Reading the interface of a minibinder against SixA

The target is SixA, a phosphohistidine phosphatase from Planctomycetota, possibly represented here by just one domain. The binder is a 64-residue minibinder with two helices.

Target sequence: MELYLIRHAEAEERAPSGRDEARALTPRGRREVARAARGLERLGVEFDQLLHSPLLRAMETADLLSKLVAGETRVASELARDPSTELFARCTGLRVGLVGHEPWMSELAAWLVVGERAYASSFAFKKGAVAKLEGELAPGAMRLAAFWPPSALAELGRD

Starting binder: MKKKRSREEIERFLAKESFLALQDNFINLLKLAQKYLEEGDDEKADKALKNLVSILIEHAKKFL

Backbone model:
């Protein structure tokens, strides 16, 4: 299976309400994800399932990736906490996108690729970065096929 | 407007950017392997090195 780990794009430092879960993407973050979505489309990336954290910045990131979704988009609260095997149970597709947050994206990548979360610093995500994993959805059973910075995806989307 | 890139040019560009984005991560994996060797944990050291080599080979093939 193919798994895409996606960190939400640049978000406002605070919401008008003051609640963290309501922090929206910045105008720059929105433009960057929109361009990145075009870049991924040109590469032929498609999801049969897109899961996103319930936090607004992750939901907005997922909405801007909707053109890549051939199947379903669902909220997954498991993406807003420490990675667990409960998250694996939410992944039912063959080409799955996950939109989430640091520090949990790097912990998840390390856990899937090397089998241990202690390696998380070797998989640090910039906001809007995408890692492509391939293999079986189990600890240590996936390989890191690509790690795309947001600037590269956005440049591809400008062409 | 810039000329559109071919699919092969796109893939090479992204492979290069992926490799460059992972530079610090490669250094960290090597340091982690060194730490495990110093601690006598050969299994963890071997695993860290195999992962580093696998990631390096995967991304470097697109330049060779």
């Amino acid at each position: 299976m193919e798994l895409y780990l996606i960190r939400h794009a640049e978000a406002e430092e605070r919401a008008p309400s003051g609640r963290d879960e309501a922090r929206a993407l910045t105008p720059r973050g929105r433009r960057e994800v929109a361009r990145a979505a075009r870049g991924l489309e040109r590469l032929g990336v498609e999801f049969d399932q897109l899961l996103h954290s319930p936090l607004l910045r992750a939901m907005e990131t997922a909405d801007l990736l909707s053109k890549l979704v051939a199947g379903e988009t669902r909220v997954a609260s498991e993406l807003a906490r420490d990675p667990s095997t409960e998250l694996f149970a939410r992944c039912t597709g063959l080409r799955v996108g996950l939109v989430g947050h640091e520090p949990w994206m790097s912990e998840l990548a390390a856990w899937l690729v090397v089998g241990e979360r202690a390696y998380a610093s070797s998989f640090a995500f910039k906001k809007g970065a995408v890692a492509k994993l391939e293999g079986e959805l189990a600890p240590g059973a996936m390989r890191l096929a690509a790690f795309w910075p947001p600037s590269a995806l956005a440049e591809l989307g400008r062409d | 407007m810039k000329k559109k890139r071919s699919r092969e040019e796109i893939e090479r560009f992204l492979a290069k950017e992926s490799f460059l984005a992972l530079q610090d991560n490669f250094i960290n994996l090597l340091k982690l392997a060194q730490k495990y060797l110093e601690e006598g944990d050969d299994e963890k050291a071997d695993k860290a090195l195999k992962n580093l080599v696998s990631i390096l080979i995967e991304h470097a093939k697109k330049f060779l």

The site includes an exposed strand (target R143 to W148), a helical patch (R42, L43, A152, E155 and L156), and the region around V114, Y119 and S122. Binder helix 1 runs across all three, while helix 2 meets V114, Y119 and the strand. Every structure and every change in binding here is computed, not measured. Each round makes substitutions in the running best, initially the starting binder, and is compared with it.

Round 1. With S18A+K44Q+I55F, the binder appears to bind less tightly in the model. Binder S18 hydrogen-bonds to the backbone of target F147, which alanine's side chain cannot do. Binder K44 only grazes target E116 and Y119, and I55 rests on target L144. The lost hydroxyl is a plausible cause, but the variant cannot be placed reliably and nothing is isolated.

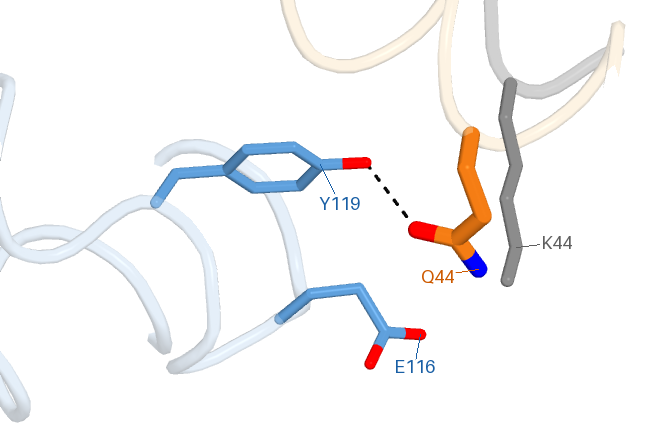
K44Q beside target E116 and Y119, with the old side chain gray, the new one orange and target residues blue. Each close-up shows one of several predicted models, with close polar atoms joined by dashes; the description keeps to bonds found in a majority of the models.

Round 2. E17V likely makes the binder a looser one than the running best. Binder E17 lies against target P149 and A152, and valine's position is uncertain. A greasier residue is not automatically better beside nonpolar partners: glutamate may offer its methylenes while keeping its charge in water, and it also suits a helix better.

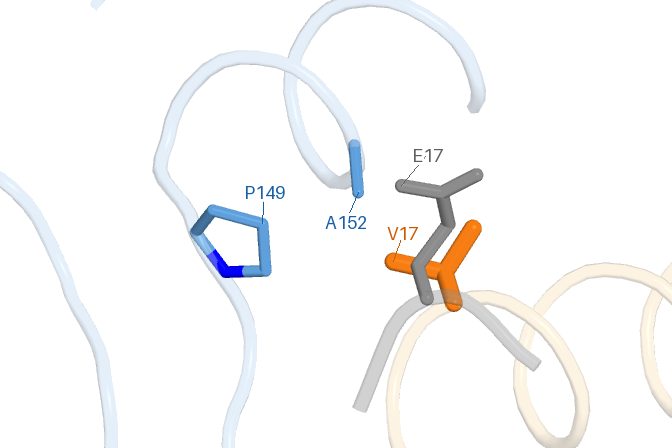
E17V with target P149 and A152.

Round 3. The binder takes E11Y+F13R, and its predicted affinity falls. Binder E11 hardly reaches target L43, whereas F13 covers target A152 and E155. Arginine could in principle pair with E155, but no dependable complex emerges. Losing the ring may matter, though the tyrosine could also be responsible.

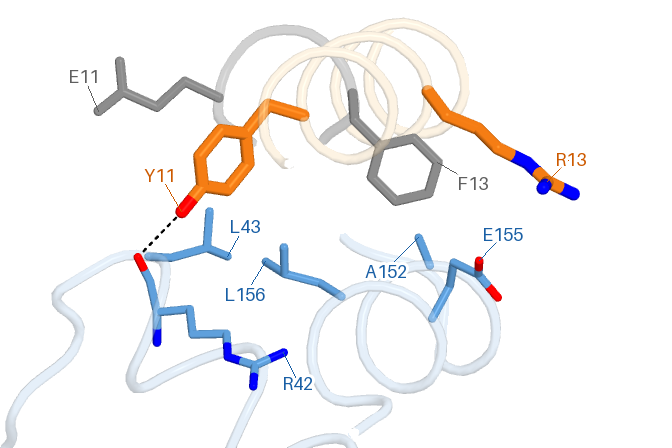
F13R and E11Y near target R42, L43, A152, E155 and L156.

Round 4. With R5N+A21F+K47V, the modelled binding is weaker. Asparagine gives up binder R5's salt bridge to target E155, and valine cannot keep K47's hydrogen bond to the backbone of target V114. Phenylalanine adds bulk where binder A21 already meets target P149. Any of these could explain the poorly defined complex.

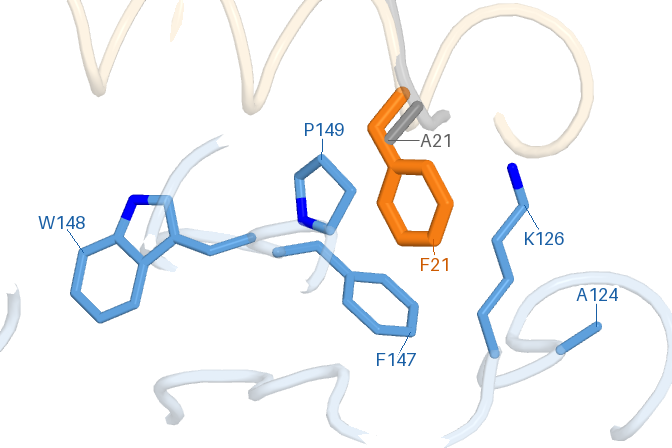
A21F near target F147, W148 and P149.

Round 5. L14M+E17V+S18M likely loosens binding, and the model settles on no clear arrangement. Binder L14 sits among target L43, W148, A152 and L156, a hydrophobic cluster that methionine might suit. However, E17V already loses alone and S18M removes a hydroxyl, so this says little about position 14.

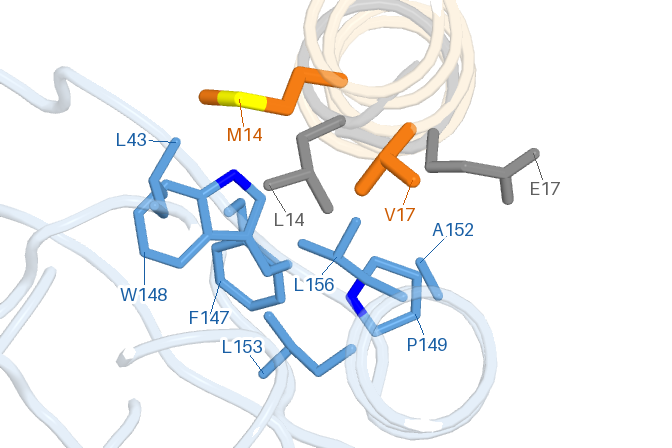
L14M and E17V overlaid on the earlier design's pose, near target L43, W148, P149, A152 and L156.

Round 6. I10E+S18F goes in, and the computed affinity drops. Binder I10 leans on target R42 and L156. Glutamate might complement the arginine, but it puts charge against the leucine, while phenylalanine at 18 cannot make serine's bond to target F147. Without a trustworthy structure, both remain suspects.

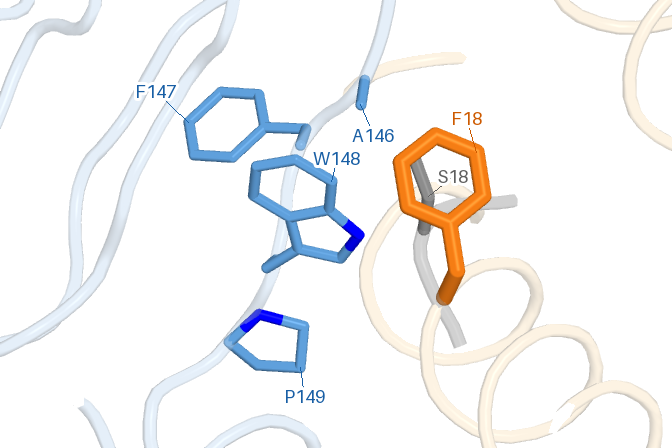
S18F near target A146, F147, W148 and P149.

Round 7. With L14I+L22A+I55F, the binder is predicted to bind more tightly. Binder I14 keeps leucine's partners. Shrinking L22 gives up target L144 and most of the contact with F147, while F55 extends from target L144 onto A145 and A146. Since both positions reach L144, the alanine may make room for the ring, which could be why I55F is tolerated here after appearing in a loser in round 1. Elsewhere, binder K35 gains a hydrogen bond to target Y119 and binder Y36 reaches target E116. Binder N51 leaves target V114, and binder E58 loses its salt bridge to target R143. The credit belongs to the set, which becomes the running best.

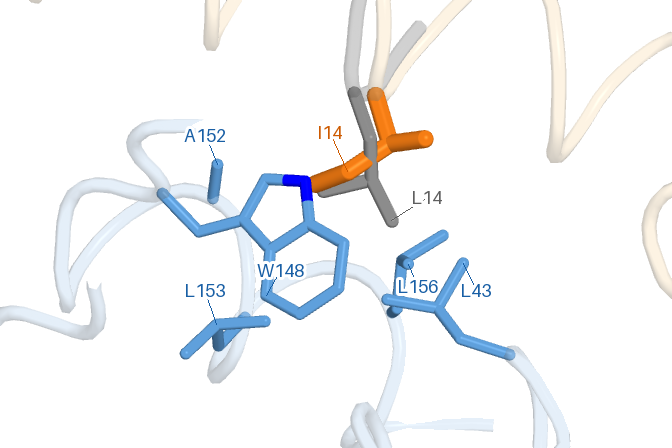
L14I among target L43, W148, A152, L153 and L156.

Round 8. R5S+F55Y likely gives a looser binder than the new running best, with no reliable placement. Serine cannot replace binder R5's salt bridge to target E155. Tyrosine brings a hydroxyl to where F55 lies along target L144 to A146, and burying it without a partner could be costly.

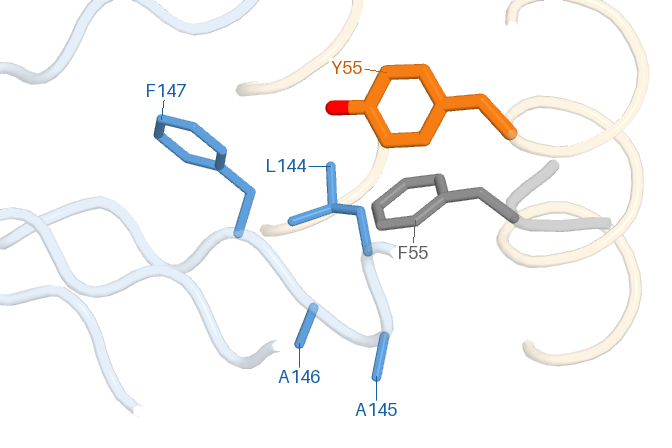
F55Y beside target L144 to F147.

Round 9. The substitutions are S18T+F55M, and the predicted affinity falls sharply. Threonine keeps a hydroxyl, but its methyl may hinder the approach to the backbone of target F147. Methionine swaps the flat ring on target L144 to A146 for a flexible chain. The complex is too uncertain to separate these ideas.

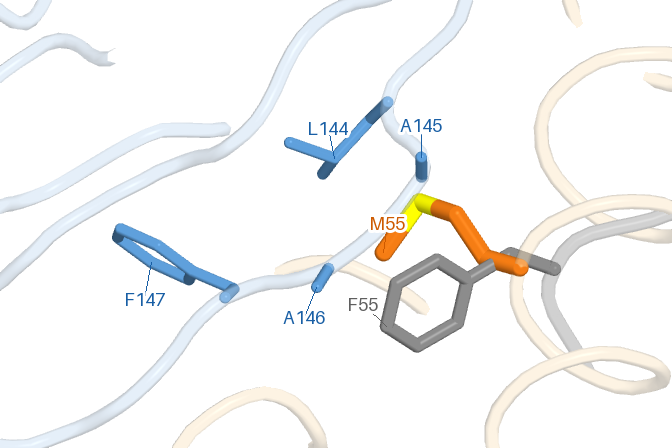
F55M beside target L144 to F147.

Round 10. With F13P, the binder appears to bind far less tightly in the model, and its position is unresolved. In the running best, binder F13 spans target A152, E155 and L156. Proline removes that ring and lacks the backbone NH a helix needs, so it probably harms both the contact and helix 1.

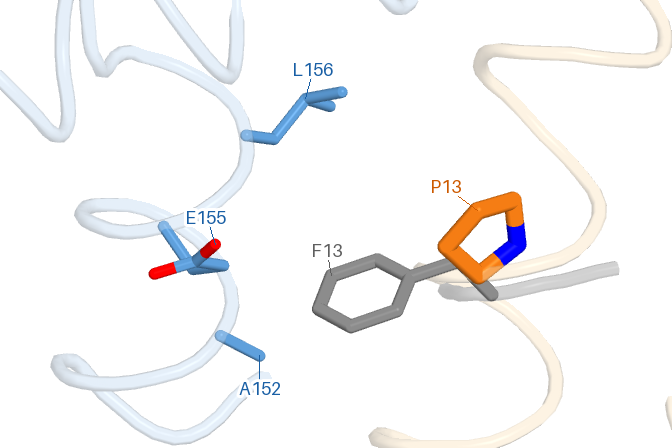
F13P facing target A152, E155 and L156.

Round 11. L32R+F55W likely weakens binding. Arginine introduces charge where binder L32 lies against the ring of target Y119, and tryptophan may be too broad for F55's place on the strand. Both explanations are inferences, since the variant does not dock convincingly.

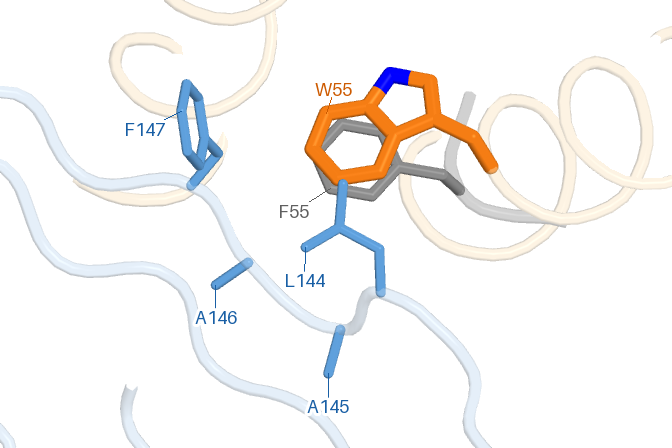
F55W beside target L144 to F147.

Round 12. The binder receives E17F+N25Y, and its expected affinity drops steeply. Binder E17 touches target A152, and N25 touches target S122 and F123. Both polar residues become large aromatics, and the resulting complex is ill defined. Valine's earlier result casts suspicion on position 17, but this pair cannot tell us what tyrosine does at 25.

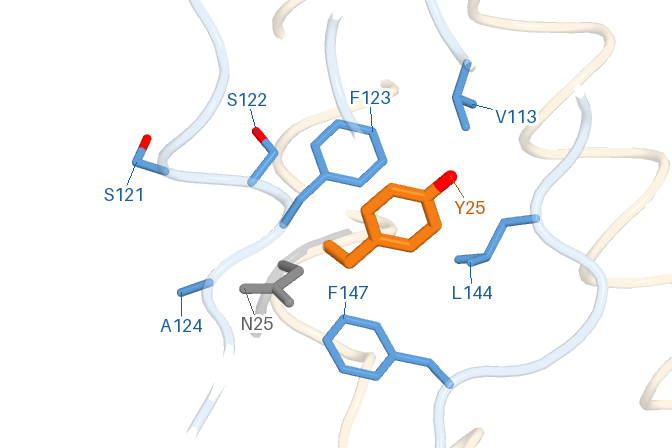
N25Y near target S122, F123, L144 and F147.

Round 13. With R5Q+I10T+F13V, modelled binding is much weaker and no firm arrangement is found. Glutamine removes the charge that pairs with target E155, while threonine and valine shrink two binder side chains that meet target L156. All three thin out contact with the same helical patch, so the costs may add up.

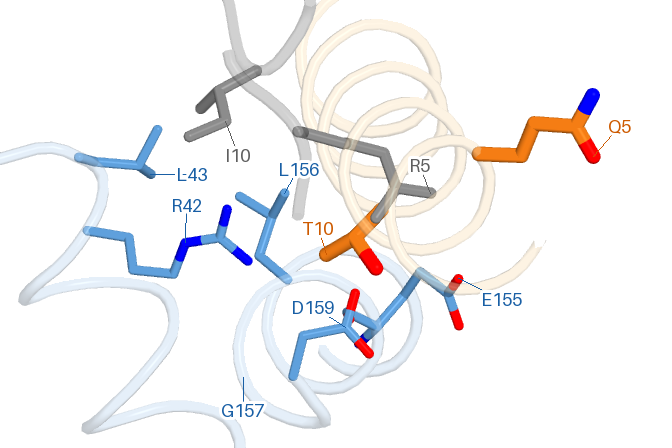
I10T and R5Q overlaid on the earlier design's pose, near target R42, L43, E155 and L156.

Round 14. S18R likely makes the binder far looser than the running best. This isolates position 18, where serine bonds to the backbone of target F147. Arginine can donate hydrogen bonds too, yet yields no credible complex. The spot probably needs a donor of serine's small size and shape, which fits the earlier losers with substitutions here.

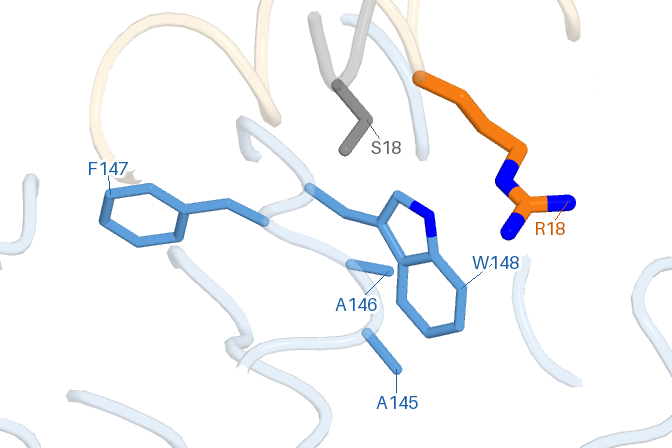
S18R overlaid on the earlier design's pose, beside target A145 to W148.

Round 15. F55V is the only change, and the computed affinity falls a long way. Valine is hydrophobic, but probably too short to cover target L144 to A146 as phenylalanine does, especially with binder position 22 now an alanine. Its placement is uncertain, but the result supports a real role for F55 in this design.

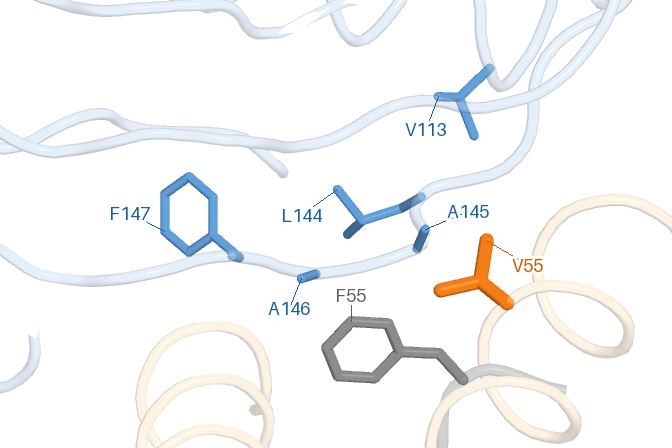
F55V near target V113 and L144 to F147.

Round 16. With E17W+S18M, the binder is predicted to hold the target far less tightly. Tryptophan adds a large ring where binder E17 meets target A152, and methionine cannot reproduce S18's bond to target F147. No usable structure shows which matters more, and both positions have already lost when changed alone.

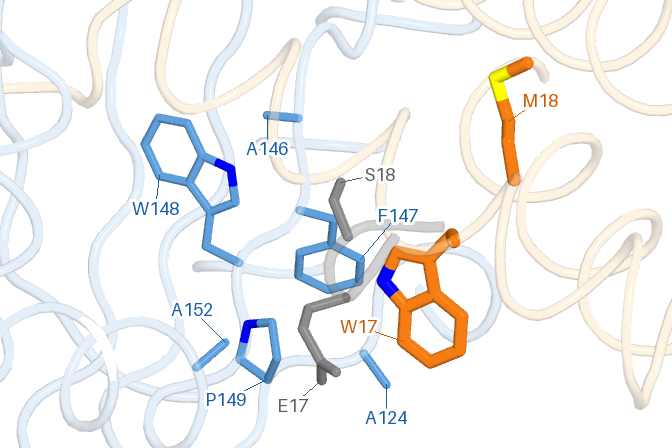
E17W and S18M overlaid on the earlier design's pose, near target F147, W148, P149 and A152.

Round 17. K47R likely makes the binder a tighter one. In the running best, binder K47 only brushes target V113, V114 and G140. Arginine settles against V114 and G140 and hydrogen-bonds to the G140 backbone. The charge is unchanged, so the gain plausibly comes from the reach and extra donors of the guanidinium group. R47 is carried forward.

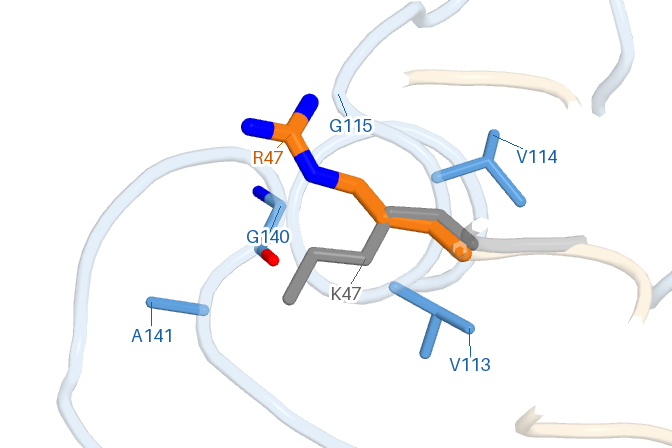
K47R near target V113, V114 and G140.

Round 18. S18T+K35R is introduced, and the predicted affinity declines sharply, leaving the binding mode unclear. Binder K35 lies against target Y119 and hydrogen-bonds to it, a geometry arginine may not match. S18T again alters the residue bonded to target F147. It now features in two heavy losses, though never alone.

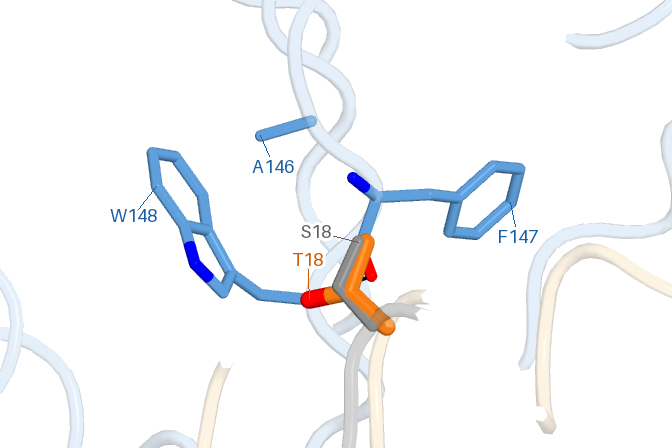
S18T beside target A146, F147 and W148.

Round 19. With K4W+N25Y, the binder appears to bind far more tightly in the model. Binder K4 merely skims target R42, whereas W4 lies against target R42, E155 and L156 and hydrogen-bonds to the L156 backbone. Binder Y25 contacts target F123 and now L144, and its backbone bonds to that of target S122. Both rings plausibly cover nonpolar surface that their predecessors leave open. Binder M1 also reaches target D159, binder R7 bonds to the backbone of target L43, and binder D24 meets target S122. The gain comes despite losing binder R5's salt bridge and K35's contacts with target Y119. Neither substitution is isolated, but N25Y evidently can belong to an improved design, which points toward E17F in round 12. Both are kept.

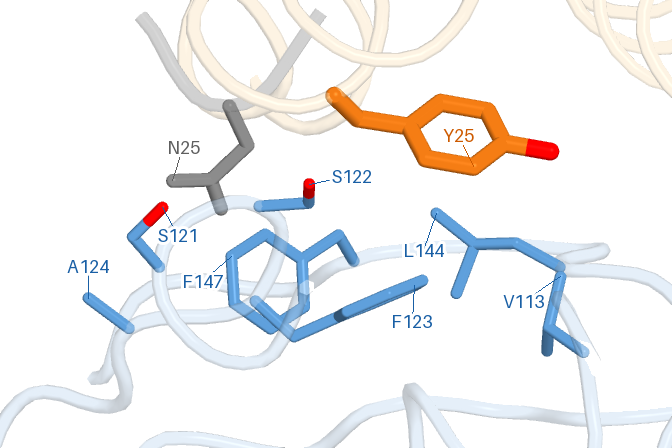
N25Y near target S122, F123, L144 and F147.

The overall best carries K4W+L14I+L22A+N25Y+K47R+I55F. It is predicted to bind far better than the start, with a confidently modelled interface.

Final binder: MKKWRSREEIERFIAKESFLAAQDYFINLLKLAQKYLEEGDDEKADRALKNLVSFLIEHAKKFL

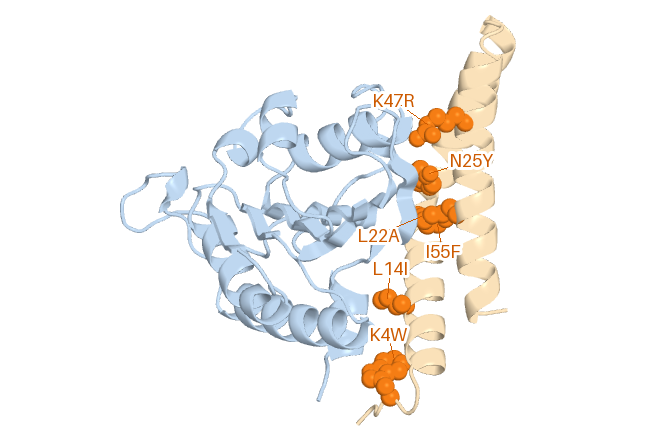
The final complex, with the target pale blue, the binder pale orange and side chains that differ from the start as orange spheres.

So what does this target want? On the helical patch around target L43, A152 and L156, the predictions favor broad hydrophobic cover from binder W4, I10, F13 and I14. Along the strand they favor F55 on target L144 and A145, alongside a small residue at binder 22 and a tyrosine at 25 that reaches target F123 and L144. At the other end, binder L32 lies against target V114 and Y119.

The favored polar contacts are largely with the target's backbone: binder S18 to F147, R47 to G140, and R7 to R42 and L43. The starting salt bridges look less essential, since improved designs shed them. The predictions argue against replacing binder S18, putting hydrophobic residues at 17, placing proline at 13, or shrinking F55. The single substitutions at 13, 17, 18, 47 and 55 give the firmest evidence, while the other preferences rest on combinations and modelled contacts.